Side-chain replacements in a minibinder against a FlgD/Vpr Ig-like domain-containing protein

The target was a bacterial FlgD/Vpr Ig-like domain-containing protein.

Target sequence: MQCQTPTGAPLPPQAKADYRVQAFPNPFNPATEIRLSLPAAGPISLRVVDIAGRLQRVLVDGTRYPAGESRLSWDGRDGSGRQLPSGRYFLVLEAGGQRLAGSAVLLK

Starting binder sequence: DNNHPDDADHTLLAEFYIVVPEAGEIKDVKEADRVMDEALPVFLRRARNAPLAVYDNMIQMLENSSLPNRERFIARVRAARDARAARLAQ

All structures and binding outcomes described here were predicted, and none came from measurement.

1. The first variant replaced N with T at position 57, in binder helix 3, where N57 had packed against target I51 and hydrogen-bonded to target R88. The modelled interface deteriorated, and the starting design remained the running best. No reliable pose emerged, possibly because the shorter threonine could not reach R88 as the amide had.

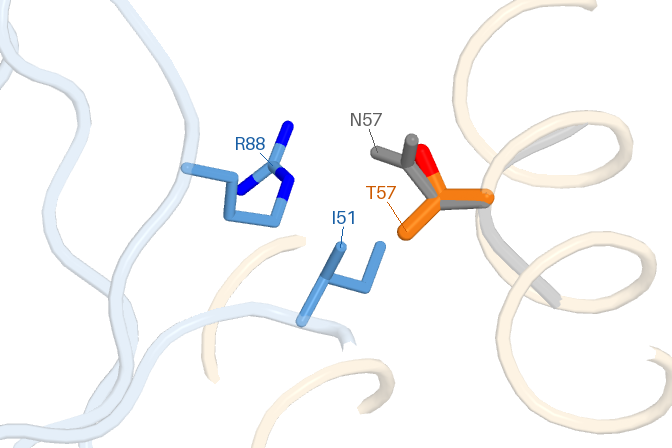
N to T at position 57, overlaid on the earlier pose near target I51 and R88, with the old side chain gray, the new one orange and target residues blue. Here and below, any dashes link polar atoms that lie close in one sampled model; the text counts only contacts that most of the models share.

2. Two replacements were made in helix 1: H to Q at position 10 and Y to F at position 17. H10 had hydrogen-bonded to target N26 and R88 and contacted S103, while Y17 had rested on target V49, G53 and F90. The modelled interface improved greatly, making this the running best. In a shifted pose, Q10 kept the N26 bond and S103 contact, and F17 added target I51 to its neighbours. Losing the hydroxyl may have suited this nonpolar patch, although either replacement could have been responsible.

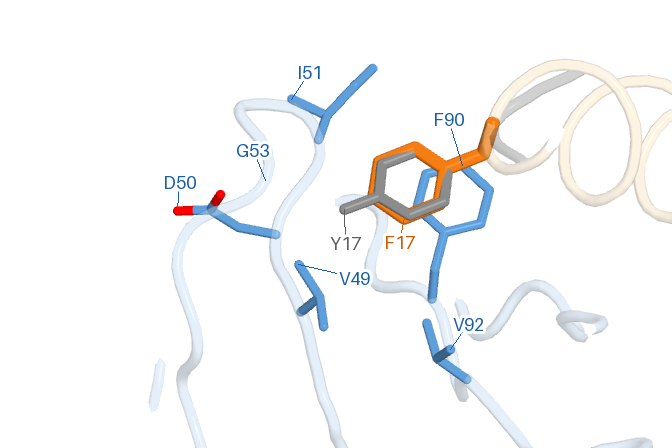
Y to F at position 17, with target V49, I51, G53 and F90.

3. This variant combined L to R at position 13, F to L at position 17 and I to V at position 18. L13 had touched target R88 and F90, F17 its nonpolar patch, and I18 the target strand at R99, L100 and A101. A large deterioration of the modelled interface followed. The binder could not be placed with confidence; shrinking two hydrophobic side chains and putting a positive charge near R88 were both plausible causes.

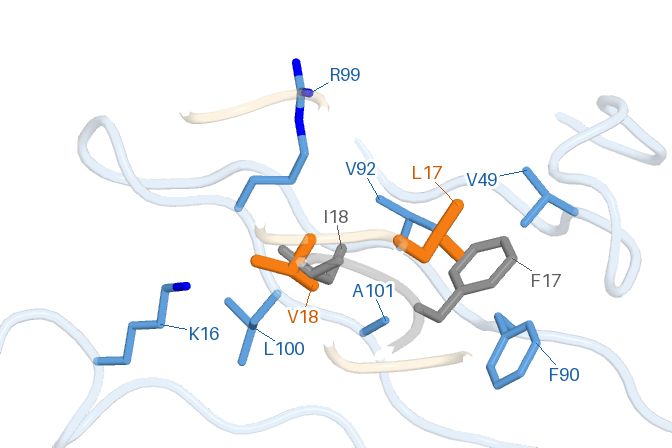
F to L at position 17 and I to V at position 18, with target V49, F90, L100 and A101.

4. F to L at position 17 was next joined by I to M at position 18 and E to M at position 25. F17 and I18 had packed around target F90 and A101, respectively, whereas E25 had only grazed target R99. The modelled interface deteriorated sharply, leaving the pose uncertain. Loss of the ring at position 17, shared with the previous variant, was a likely but unisolated contributor.

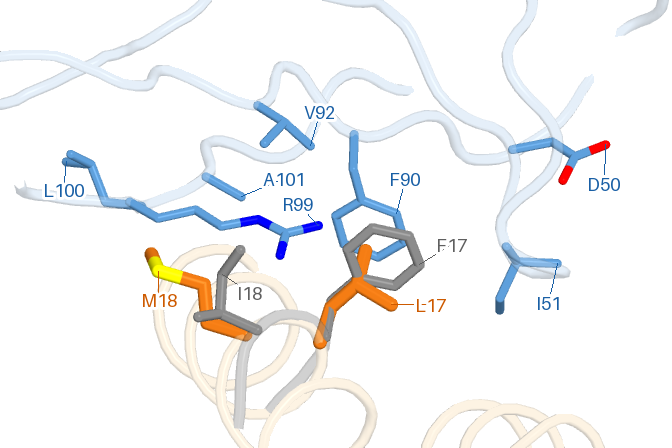
I to M at position 18 and F to L at position 17, overlaid on the earlier pose near target I51, F90 and A101.

5. The replacements L to F at position 13 and F to M at position 17 affected two residues that had both leaned on target F90. The modelled interface again deteriorated heavily. No dependable pose was found, suggesting that a ring one helical turn away could not substitute for F17, or itself crowded the site.

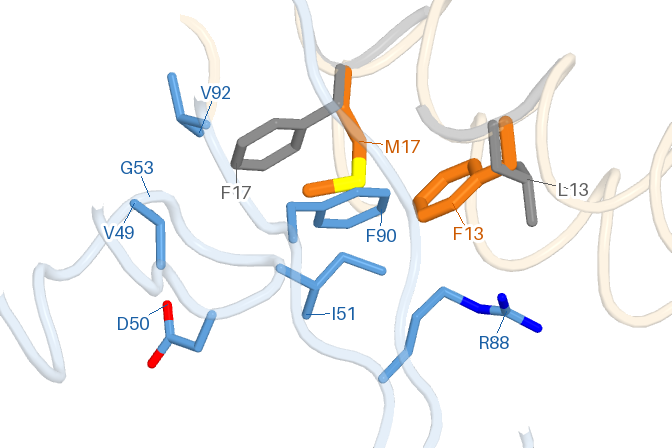
L to F at position 13 and F to M at position 17, overlaid on the earlier pose near target V49, R88 and F90.

6. Helix 3 received Q to E at position 60, M to I at position 61 and N to K at position 64. Q60 had touched target I51, M61 both I51 and F90, and N64 target A52. The modelled interface deteriorated, so variant 2 stayed the running best. The new side chains retained the contacts with I51 and A52, but I61 did not reach F90. These contacts did not establish which replacement mattered.

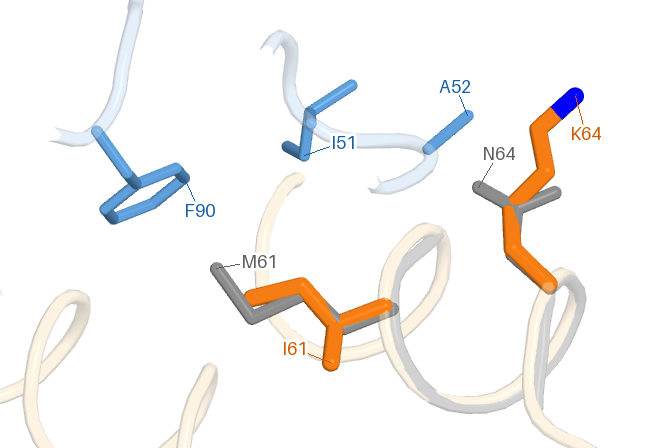
M to I at position 61 and N to K at position 64, with the earlier binder overlaid on the new pose near target I51, A52 and F90.

7. A single replacement, Q to E at position 10, altered the residue that had hydrogen-bonded to target N26 and lain against S103. The modelled interface improved, and the variant became the running best. E10 gave up N26 but formed a salt bridge with target R88 and a hydrogen bond to S103. Since the two side chains are similar in size, charge pairing probably explained the gain.

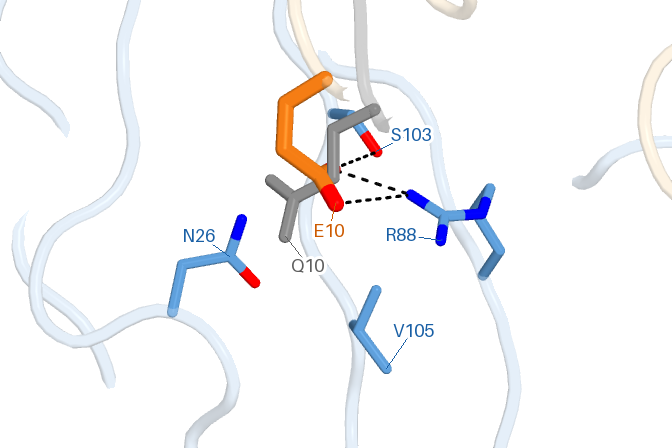
Q to E at position 10, with target N26, R88 and S103.

8. N to T at position 57, Q to E at position 60 and M to I at position 61 were applied together. All three old residues had touched target I51, with N57 also bonding to R88 and M61 contacting F90. This combination improved the modelled interface and was carried forward. T57 merely brushed I51 and R88, E60 and I61 packed on I51, and binder L13 lost its R88 contact. The contacts did not explain the gain. Each replacement had appeared in an unfavorable variant, so context evidently mattered; perhaps E10 had made the bond from N57 dispensable.

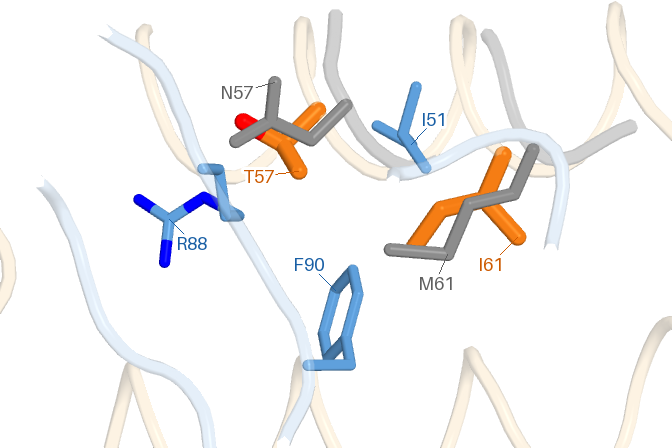
N to T at position 57 and M to I at position 61, with target I51, R88 and F90.

9. The next variant carried E to R at position 10 and N to G at position 64. E10 had engaged target R88 and S103, and N64 had rested on target A52. The modelled interface deteriorated severely and no credible pose remained. Arginine would be expected to repel R88, while glycine removed a contacting side chain and may have loosened helix 3.

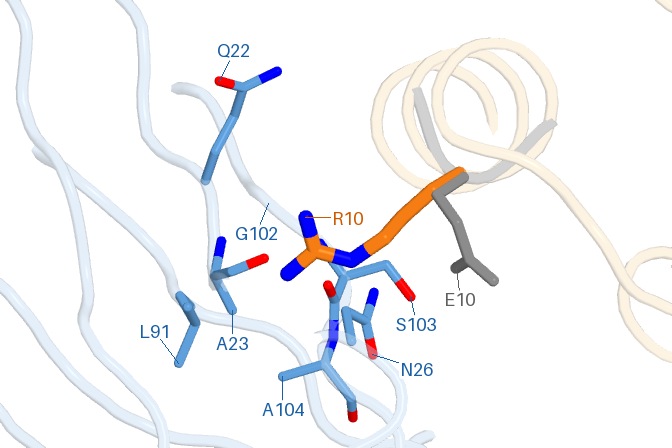
E to R at position 10, overlaid on the earlier pose near target N26, G102 and S103.

10. Here the replacements were H to Y at position 4, T to I at position 57 and E to W at position 60. H4, in a loop, had made no persistent target contact; T57 had skimmed target I51 and R88, and E60 had packed on I51. The result was a marked deterioration of the modelled interface. The pose was unresolved, though excess bulk beside I51 was a possible cause.

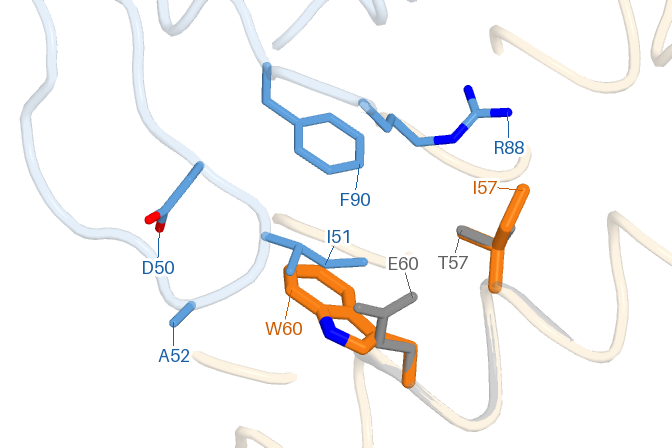
E to W at position 60 and T to I at position 57, overlaid on the earlier pose near target I51, A52 and R88.

11. E to V at position 10 was paired with I to V at position 18. The old residues had contacted target R88 and S103, and target R99 to A101, respectively. The modelled interface deteriorated greatly, with no trustworthy placement of the binder. Valine could not form the salt bridge at position 10 and probably covered less of the strand at position 18.

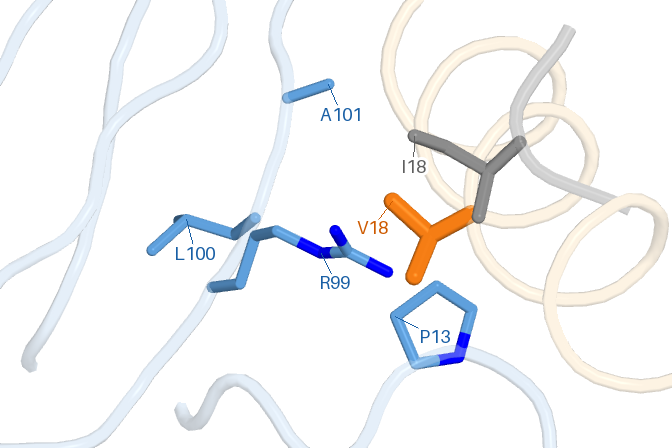
I to V at position 18, with target R99, L100 and A101.

12. E to Q at position 10, made alone, neutralized the partner of target R88 and S103. The modelled interface deteriorated, and E10 was retained. Q10 hydrogen-bonded to both target residues but could form no salt bridge. Together with variant 7, this suggested that the charge contributed beyond hydrogen bonding.

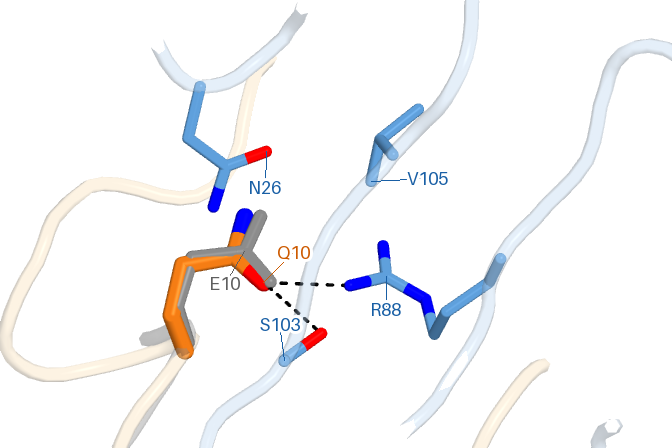
E to Q at position 10, with target N26, R88 and S103.

13. This variant had I to N at position 18 and, in helix 2, A to R at position 39. I18 had lain along target R99, L100 and A101, while A39 had no stable target contact. The modelled interface deteriorated substantially. N18 hydrogen-bonded to the R99 backbone but lost the packing, and R39 made no lasting contact. The polar bond seemed a poor exchange for hydrophobic coverage, although an indirect effect of R39 could not be excluded.

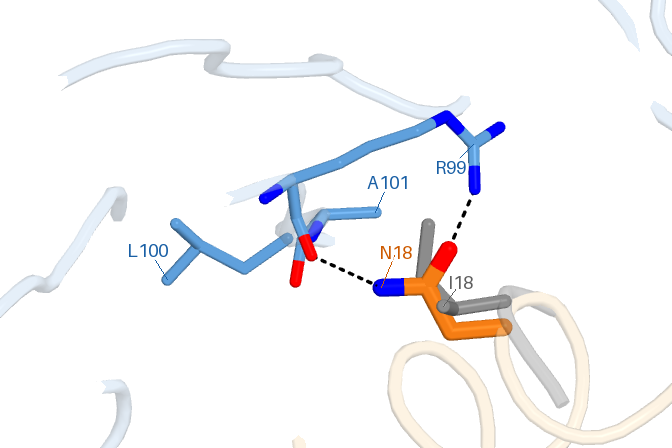
I to N at position 18, with target R99, L100 and A101.

14. A to F at position 14 accompanied T to D at position 57. A14 had sat against target F90, A101 and G102, and T57 had lightly touched I51 and R88. A steep deterioration of the modelled interface resulted, without a convincing pose. The ring was probably too large where the helix approached the target strands closely, but D57 was not tested separately.

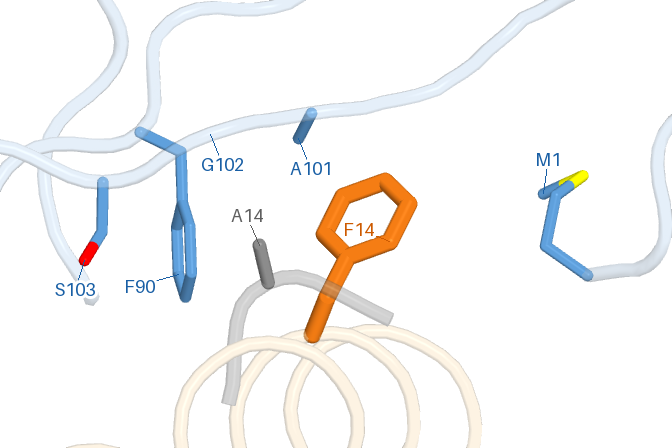
A to F at position 14, with target F90, A101 and G102.

15. H to F at position 4 was combined with F to K at position 17. H4 had no consistent target partner, whereas F17 had packed on target V49, I51 and F90. The modelled interface deteriorated strongly, and variant 8 remained the running best. No pose could be assigned confidently; placing a charged amine on that hydrophobic patch was the likelier cause.

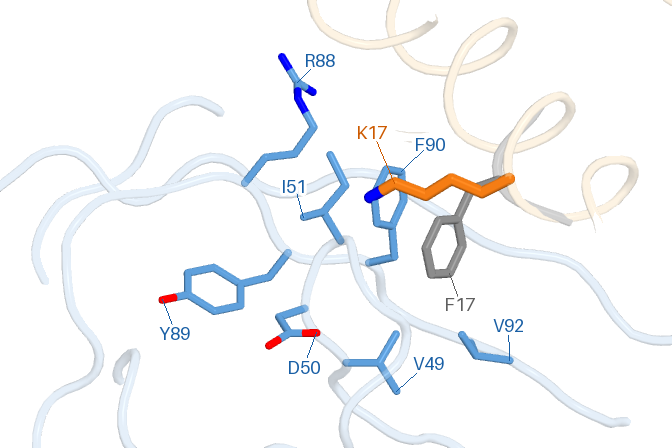
F to K at position 17, overlaid on the earlier pose near target V49, I51 and F90.

16. The replacements were P to M at position 5, in a loop, and P to M at position 21, in helix 1. P5 had grazed target R88, and P21 had made no sustained target contact. The modelled interface improved, and both were kept. M5 only brushed R88, and M21 lightly touched target A52 and G53. Elsewhere, binder F17 regained target G53, I61 reached F90, and E25 formed a salt bridge with R99. Removing a helical proline may have reseated helix 1, though neither replacement was isolated.

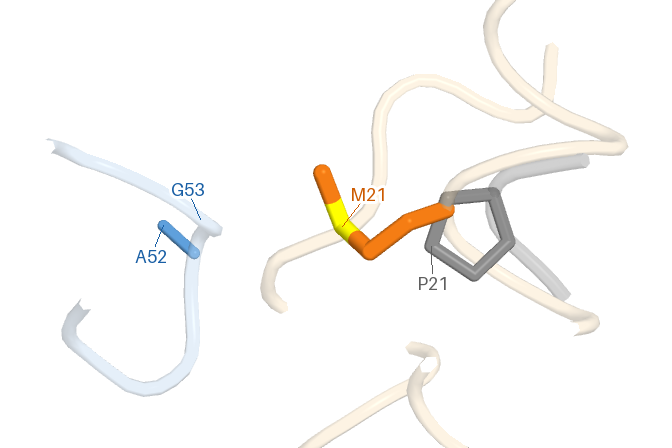
P to M at position 21, with target A52 and G53.

Variant 16 was the best design overall, with a confidently modelled interface that was greatly improved over the start. It differed from the starting binder at M5, E10, F17, M21, T57, E60 and I61.

Final binder sequence: DNNHMDDADETLLAEFFIVVMEAGEIKDVKEADRVMDEALPVFLRRARNAPLAVYDTMIEILENSSLPNRERFIARVRAARDARAARLAQ

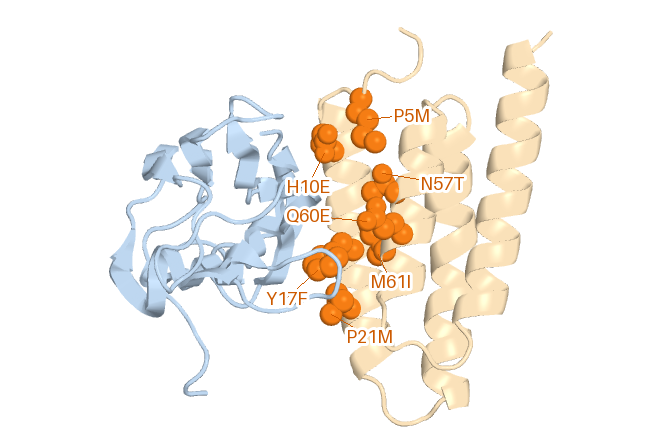
The final complex, with the target pale blue, the binder pale orange and side chains that differ from the start as orange spheres.

The predictions favored a hydrophobic face on binder helix 1, flanked by acidic residues. Its centre comprised a small A14 against target F90, A101 and G102, an aromatic F17 on V49, I51, G53 and F90, and a branched I18 on L100 and A101. At its ends, E10 paired with target R88 and bonded to S103, and E25 paired with R99. The preference for glutamate over glutamine at position 10 was the best supported, having been tested alone in both directions. On helix 3, the favored design placed T57 against target R88, E60 and I61 on I51, I61 also on F90, and N64 on I51 and A52.

The predictions disfavored losing the charge at position 10, placing positive residues near target R88, enlarging A14, removing the ring at position 17, substituting valine, methionine or asparagine for I18, and adding bulk at positions 57 and 60. Most of these cautions came from combined replacements and were therefore less certain for any one position.